# Reading a minibinder interface, one trial at a time

A phenylalanine sits on a loop of the target, offering its ring between an arginine-bearing loop and a largely nonpolar patch of strands and helix. The target is a Streptomyces protein containing a microcin J25-processing protein McjB C-terminal domain, and its partner is an 87-residue minibinder. All structures and binding outcomes here are computed, not measured.

Target sequence: MTENGRPGPPHRALALLCAVAARPLARAGPYRIRRVLELLRRGARPATAEQVAAARHAVVTASARCAAARSCLPRSLATALLCRARGVWPTWCTGVRTEPFGAHAWVAVDGAPIGEPPHDTGYTPVITVPPLPRGP

Starting binder: PPDKTYILKGEEVLKQIFKENPGGSFDILFDLSQLPEDFSDDQFADLTKLYFKSQFAKLSGGKYVAVISVEKEDDTFIFFTRLEKNN

This is the structural model for those sequences.
């Protein structure tokens, strides 16, 4: 972490690699995305809100593509991938809203979305990939 | 015979559909001009199918399962839907 809150060179490179890896995954169907993420979460500890916020910040800082407002799928996937590379896992979510209709993807901790507007945006989760319990 | 085709405009239409079609068949239309740019047509269709299945199960108290197939005609998704009793 640098003094201005930006990731240092090794952390930025990892965030960029996660952003690049997220691009083909973001084009897959939702069921395939779920299966891939369920496999990747194995062995990871549940992430804290601070860890997820740091990963999301690193992704959007390292990749202009992931920073774009209409890039929620690759941004959320890159965030989850970076969390996994750091040994932790968030809850990855995708869902729909009905008024106005839309789809969204985000990351959450204990049901609280990370890096999303503070008010309820009306999205109902349809697919979630939470962390696994630690242990036995 | 009455038209059993609905235009998806909001969540309240799902309550109307279930009230009018307990255990029946109906079509739900969605105009693709409303589709968010973040998701492909197929990704959106898959998520919306899962959303419909979840909502109809909830509205029926688990008594019905929605069987849904999706076709795209020009700029419209058609969700061919049948509510079957859950064993």
């Amino acid at each position: 972490m640098t003094e201005n809150g930006r990731p240092g060179p090794p952390h930025r490179a990892l965030a960029l690699l996660c952003a690049v890896a997220a691009r083909p995954l973001a084009r897959a169907g939702p069921y395939r995305i779920r299966r891939v993420l369920e496999l990747l979460r194995r062995g990871a500890r549940p992430a804290t809100a601070e860890q997820v916020a740091a990963a999301r910040h690193a992704v959007v800082t390292a990749s202009a593509r992931c920073a774009a407002a209409r890039s929620c799928l690759p941004r959320s996937l890159a965030t989850a991938l970076l969390c996994r590379a750091r040994g932790v896992w968030p809850t990855w979510c995708t869902g729909v809203r009905t008024e106005p209709f839309g789809a969204h993807a985000w990351v959450a901790v204990d049901g609280a979305p990370i890096g999303e507007p503070p008010h309820d945006t009306g999205y109902t989760p349809v697919i979630t990939v939470p962390p696994l319990p630690r242990g036995p | 015979p009455p038209d059993k085709t609905y235009i998806l405009k909001g969540e309240e239409v799902l309550k109307q559909i279930f009230k009018e079609n307990p255990g029946g068949s109906f079509d739900i239309l969605f105009d693709l001009s409303q589709l968010p740019e973040d998701f492909s047509d197929d990704q959106f269709a898959d998520l919306t199918k899962l959303y419909f299945k979840s909502q109809f199960a909830k509205l029926s108290g688990g008594k019905y399962v929605a069987v849904i197939s999706v076709e795209k005609e020009d700029d419209t998704f058609i969700f061919f839907t049948r509510l079957e009793k859950n064993n």

Each trial makes replacements in the reference, the best design so far, and is compared with it.

## Trial 1: Q43V

Binder Q43, in helix 2, hydrogen-bonds to the backbone of target A26 and A28. Could Q43V weaken the predicted interaction?

Yes, it likely weakens it, so glutamine stays. Valine rests against target P30, which binder L47 stops touching. The probable cost is the hydrogen bonds, which valine's side chain cannot form.

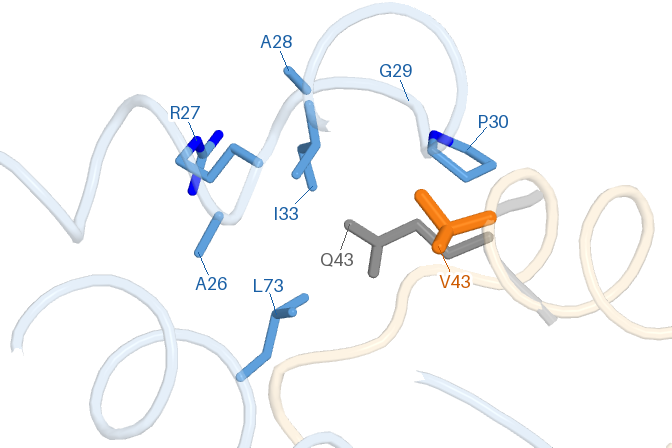
Q43V near target A26, A28 and P30, with the old side chain gray, the new one orange and target residues blue. Here and below, any dashes link polar atoms that lie close in one sampled model; the text counts only contacts that most of the models share.

## Trial 2: E37P/L50D

Binder loop residue E37 forms a salt bridge with target R70, while L50 in helix 2 meets target Y31, V126 and I127. Which is predicted to bind more strongly, E37P/L50D or the reference?

Neither; they look equivalent, and the reference stands. Both new residues only graze the target, while binder L47 gains target I127. The contacts do not explain why these losses cost so little.

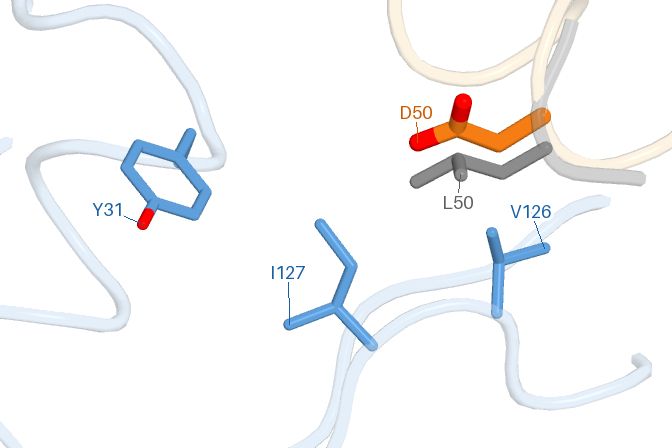
L50D beside target Y31, V126 and I127.

## Trial 3: L47V

Binder L47, in helix 2, lies against target P30 and V126. Is L47V an upgrade?

No, more of a predicted sidegrade, and it is not kept. Valine holds both contacts and adds target G95, suggesting that a shorter hydrophobic side chain suffices.

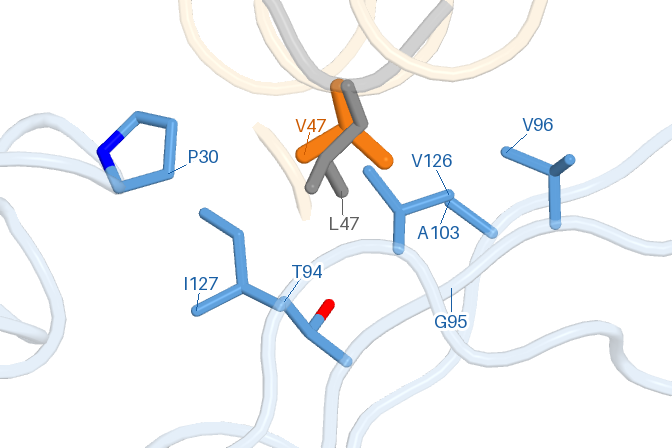
L47V among target P30, G95 and V126.

## Trial 4: F39V/Y51W

Binder loop residue F39 nestles against target C72, L73, A103 and H104. In helix 2, Y51 covers target V96, T98, T124 and V126. With F39V/Y51W, would you expect a stronger or weaker binder?

Weaker, by prediction, so both are dropped. Valine merely brushes target A103, while tryptophan trades target T124 for F101. Losing the phenylalanine ring's packing is the likelier cause, though neither replacement is tested alone.

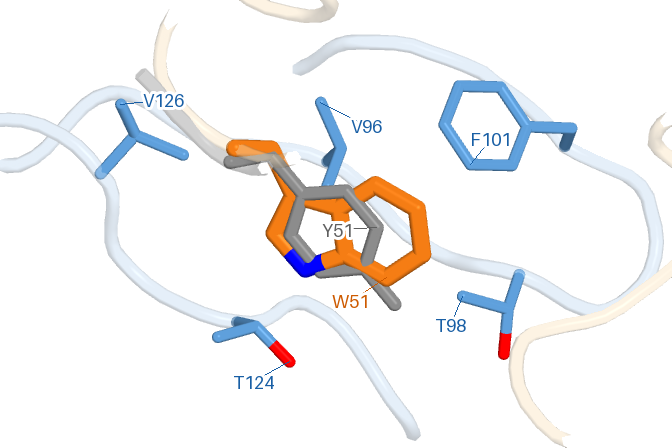
Y51W with target V96, T98, F101, T124 and V126.

## Trial 5: G10H

Binder G10, in a loop, lightly touches target T98. Might G10H be expected to bind more poorly?

No; predicted binding is similar, and glycine remains. Histidine reaches target E99, a contact that apparently adds little.

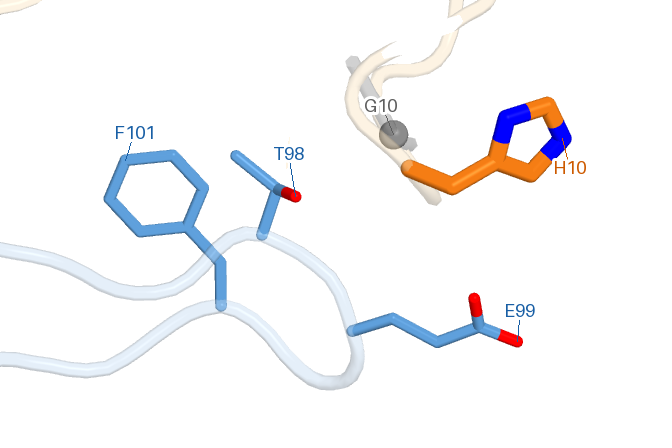
G10H near target T98, E99 and F101.

## Trial 6: D38A

Binder loop residue D38 sits against target R70 and C72. In your view, is D38A a gain or a loss for modelled binding?

Seemingly neither; a wash, leaving the reference unchanged. Alanine retains the contact with target R70, so the carboxylate appears dispensable here.

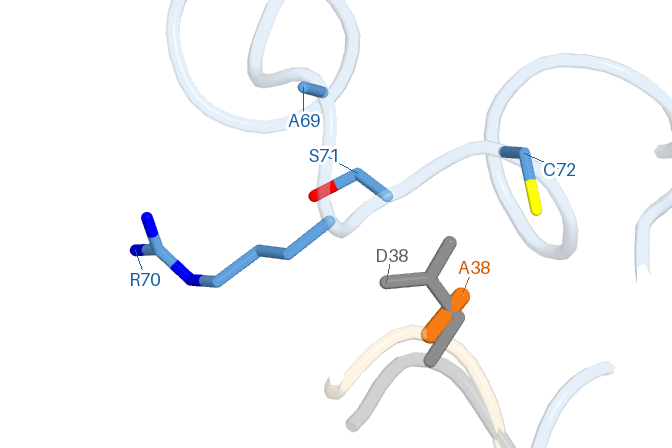
D38A beside target R70, S71 and C72.

## Trial 7: D38W

Binder D38 again starts against target R70 and C72. Could D38W weaken the predicted interaction?

Yes, it likely does, and it is set aside. Tryptophan contacts target R65, S71 and P74, hydrogen-bonding to S71, and binder L8 and E11 gain target T98. However, binder F39 loses target C72. The bulky ring may unsettle the loop enough to outweigh the added contacts.

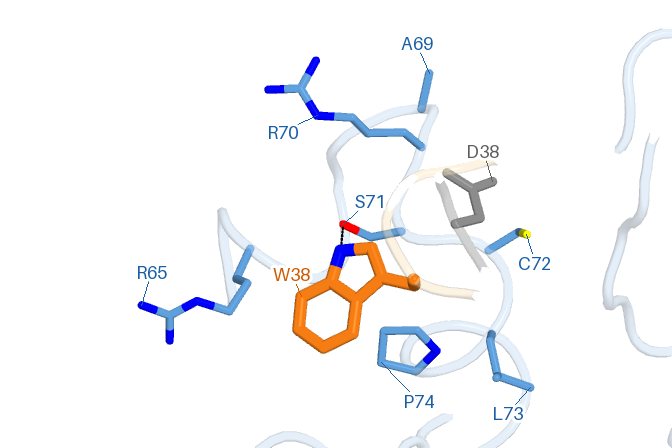
D38W among target R65, R70, S71, C72 and P74.

## Trial 8: P36V/L50W

Binder loop residue P36 skims target F101 and G102, and helical L50 meets target Y31, V126 and I127. Rank P36V/L50W against the reference: which has stronger computed binding?

Neither; they look equivalent, so the pair is not adopted. Valine just reaches target R70, and tryptophan keeps leucine's partners. Binder L47 gains target I127, and binder Y51 gains target F101. Having also accepted aspartate in another pair, position 50 seems permissive.

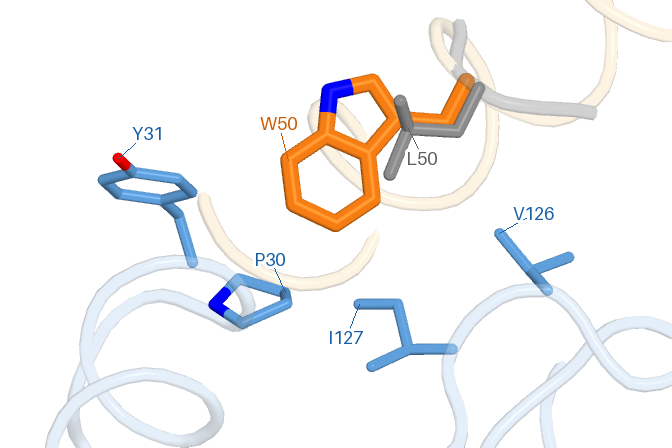
L50W against target Y31, V126 and I127.

## Trial 9: S54Q

Binder S54, in helix 2, makes no lasting contact with the target. Is S54Q an upgrade?

Yes, a predicted upgrade, and it becomes the reference. Glutamine lies against target V126 and hydrogen-bonds to its backbone, although binder L47 loses target P30. The longer side chain probably spans a gap that serine cannot, bringing an amide to the target strand.

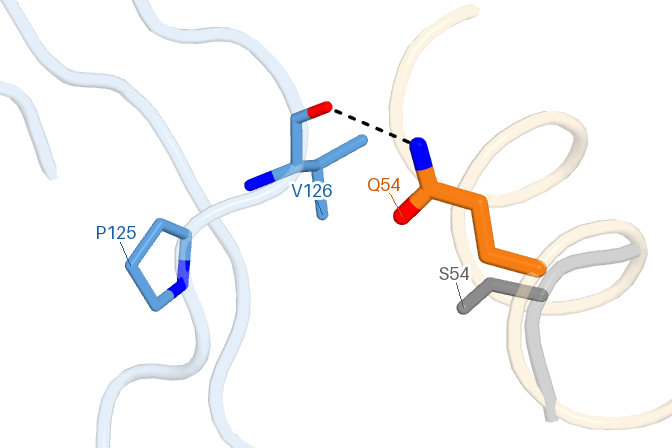
S54Q beside target P125 and V126.

## Trial 10: Y51F

Binder Y51 lays its ring across target V96, T98, T124 and V126. If Y51F were made, would you expect a stronger or weaker binder?

Neither; computed binding is comparable, and tyrosine stays. Phenylalanine preserves all these contacts, suggesting that the hydroxyl contributes little.

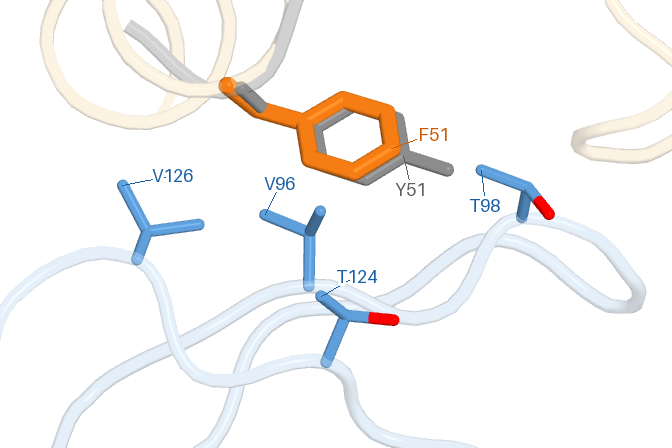
Y51F over target V96, T98, T124 and V126.

## Trial 11: L8A

In this reference, binder loop residue L8 touches target T98 and F101. Might L8A be expected to bind more poorly?

No; binding is predicted to be similar, and leucine is retained. Alanine still meets target F101, while binder L47 exchanges target G95 and V96 for P30. Leucine's extra reach seems unnecessary.

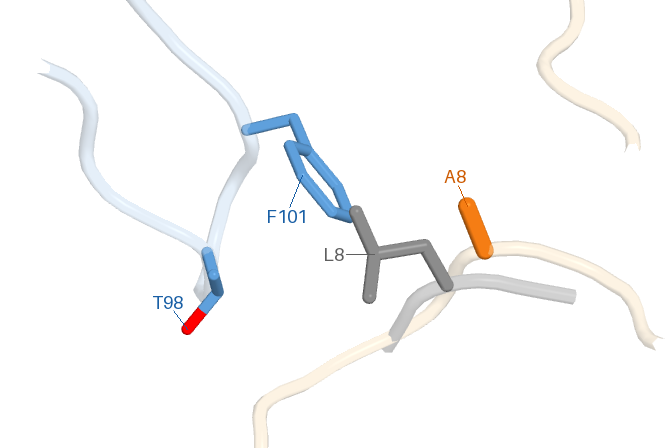
L8A near target T98 and F101.

## Trial 12: D38A

Binder D38 now touches target R70 and hydrogen-bonds to the backbone of target C72 and L73. Would you call D38A a gain or a loss here?

Seemingly a wash for predicted binding, so aspartate stays. Alanine keeps only target R70, and binder L47 shifts as in trial 11. The lost hydrogen bonds may do little more than repay the cost of stripping water from a carboxylate.

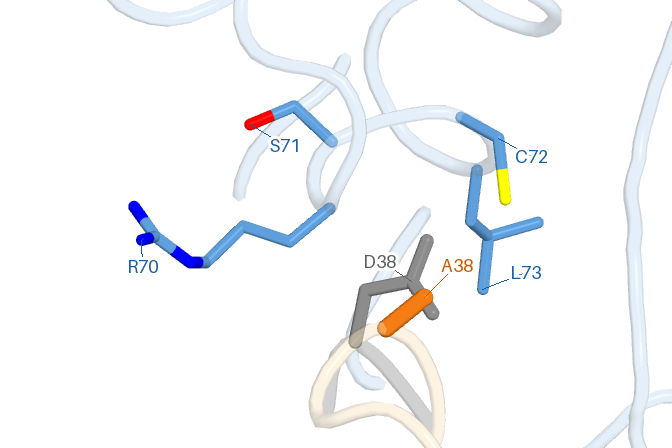
D38A with target R70, C72 and L73.

## Trial 13: E37D/F44S

Binder E37 leans on target R70 and pairs with its charge, while F44 in helix 2 contacts target F101 and A103. Could E37D/F44S weaken the modelled interaction?

Unlikely; it should stay similar, and the reference holds. Aspartate preserves the salt bridge. Serine makes no persistent contact, but binder L35 now meets target F101, perhaps compensating for the missing ring.

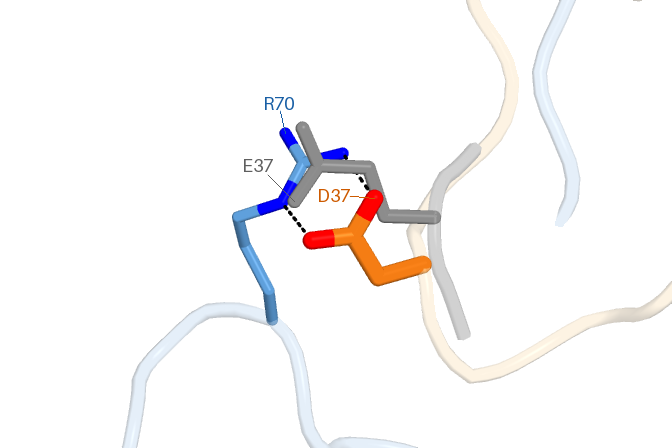
E37D facing target R70.

## Trial 14: Q43V

With S54Q in place, binder Q43 still hydrogen-bonds to the backbone of target A26 and A28. Which is expected to bind more strongly, Q43V or the reference?

The reference does, by prediction, and is kept. Valine only skirts target A26, R27, P30 and L73. Binder T48 gains target F101, while binder E37 loses its packing against target R70. A loss in both backgrounds points to glutamine's hydrogen bonds.

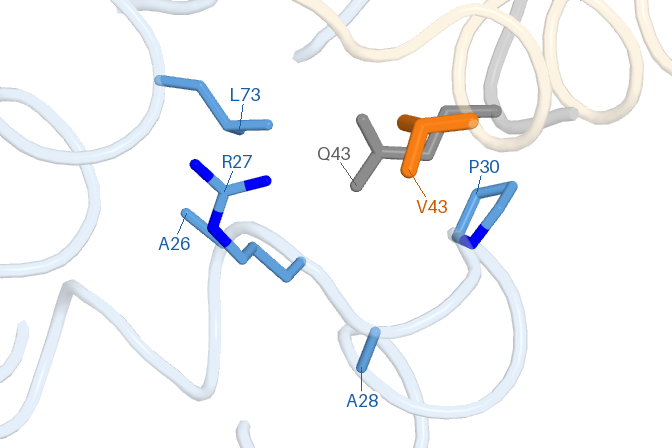
Q43V among target A26, R27, A28, P30 and L73.

## Trial 15: P36E/F44V

Binder P36 now rests on target G102, and binder F44 on target F101 and A103. Is P36E/F44V an upgrade?

Yes, a large predicted upgrade, and both replacements enter the reference. The backbone of binder E36 hydrogen-bonds to target R70, and valine keeps target F101. Binder L35 gains target F101 and G102, and binder E11 hydrogen-bonds to target T124. Meanwhile, binder E37 loses its salt bridge, and binder L47 loses target G95 and V96.

Removing proline may free the loop to settle while the smaller valine makes room. Yet earlier pairs removed either the proline or the ring without benefit, and neither replacement can be credited alone.

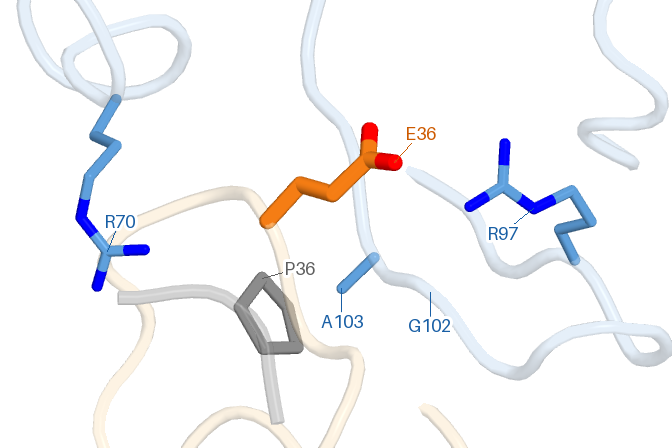
P36E near target R70, G102 and A103.

## Trial 16: D38Y

Binder D38 now lies against target R70, their backbones joined by a hydrogen bond. If D38Y were made, would you expect a stronger or weaker binder?

Far weaker, by prediction, so it is discarded. Tyrosine hydrogen-bonds to target R65 and touches target R70, S71 and P74. Both backbone bonds from the binder loop to target R70 vanish, binder E11 loses target T124, and binder L35 loses target G102. As with tryptophan, a large ring probably displaces the loop.

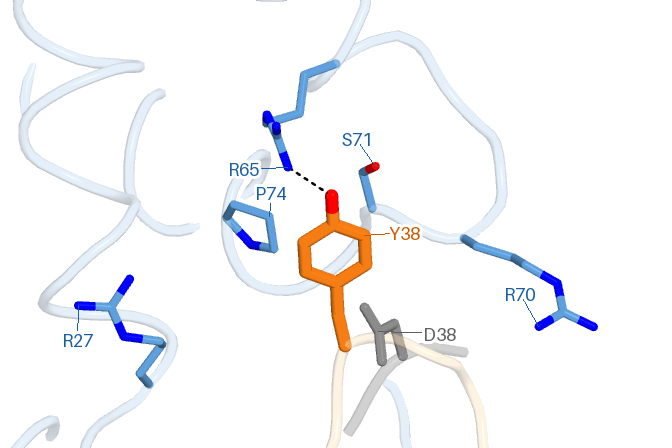
D38Y among target R65, R70, S71 and P74.

## Trial 17: F30V

Binder F30, on strand 2, contacts target F101. Might F30V be expected to bind more poorly?

No; it is predicted to bind better and is carried forward. Valine still touches target F101, now joined by binder L8 and T48, while binder Q34 reaches target P100. A smaller side chain plausibly lets the target loop sit more snugly.

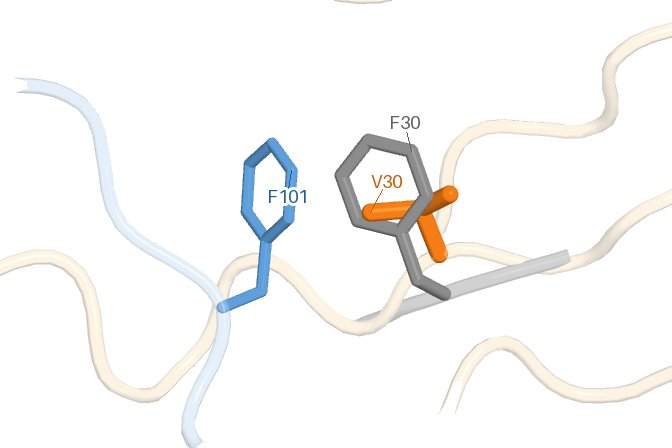
F30V beside target F101.

## What this target wants

The best design overall carries F30V/P36E/F44V/S54Q. It is predicted to bind far better than the start, and its interface is modelled with confidence.

Final binder: PPDKTYILKGEEVLKQIFKENPGGSFDILVDLSQLEEDFSDDQVADLTKLYFKQQFAKLSGGKYVAVISVEKEDDTFIFFTRLEKNN

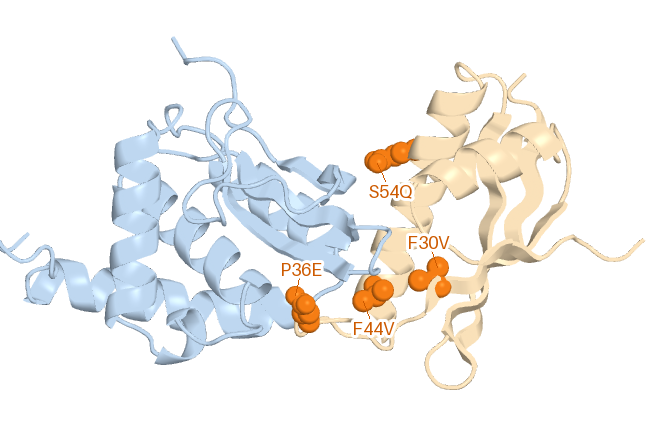
The final complex, with the target pale blue, the binder pale orange and side chains that differ from the start as orange spheres.

The predictions favor glutamines at binder positions 43 and 54, reaching the target backbone at A26 and A28 and at V126, respectively. They support an aromatic ring at binder 51, either tyrosine or phenylalanine, leucine or valine at 47, and probably phenylalanine at 39. Binder positions 8, 10 and 50 appear more forgiving.

Around target F101, they favor compact hydrophobic side chains: valine at binder 30, and valine at 44 when paired with glutamate at 36. Beside target R70, they favor a small residue at binder 38, aspartate or alanine. They disfavor valine at binder 43 and bulky aromatics at 38, even when those rings make new contacts.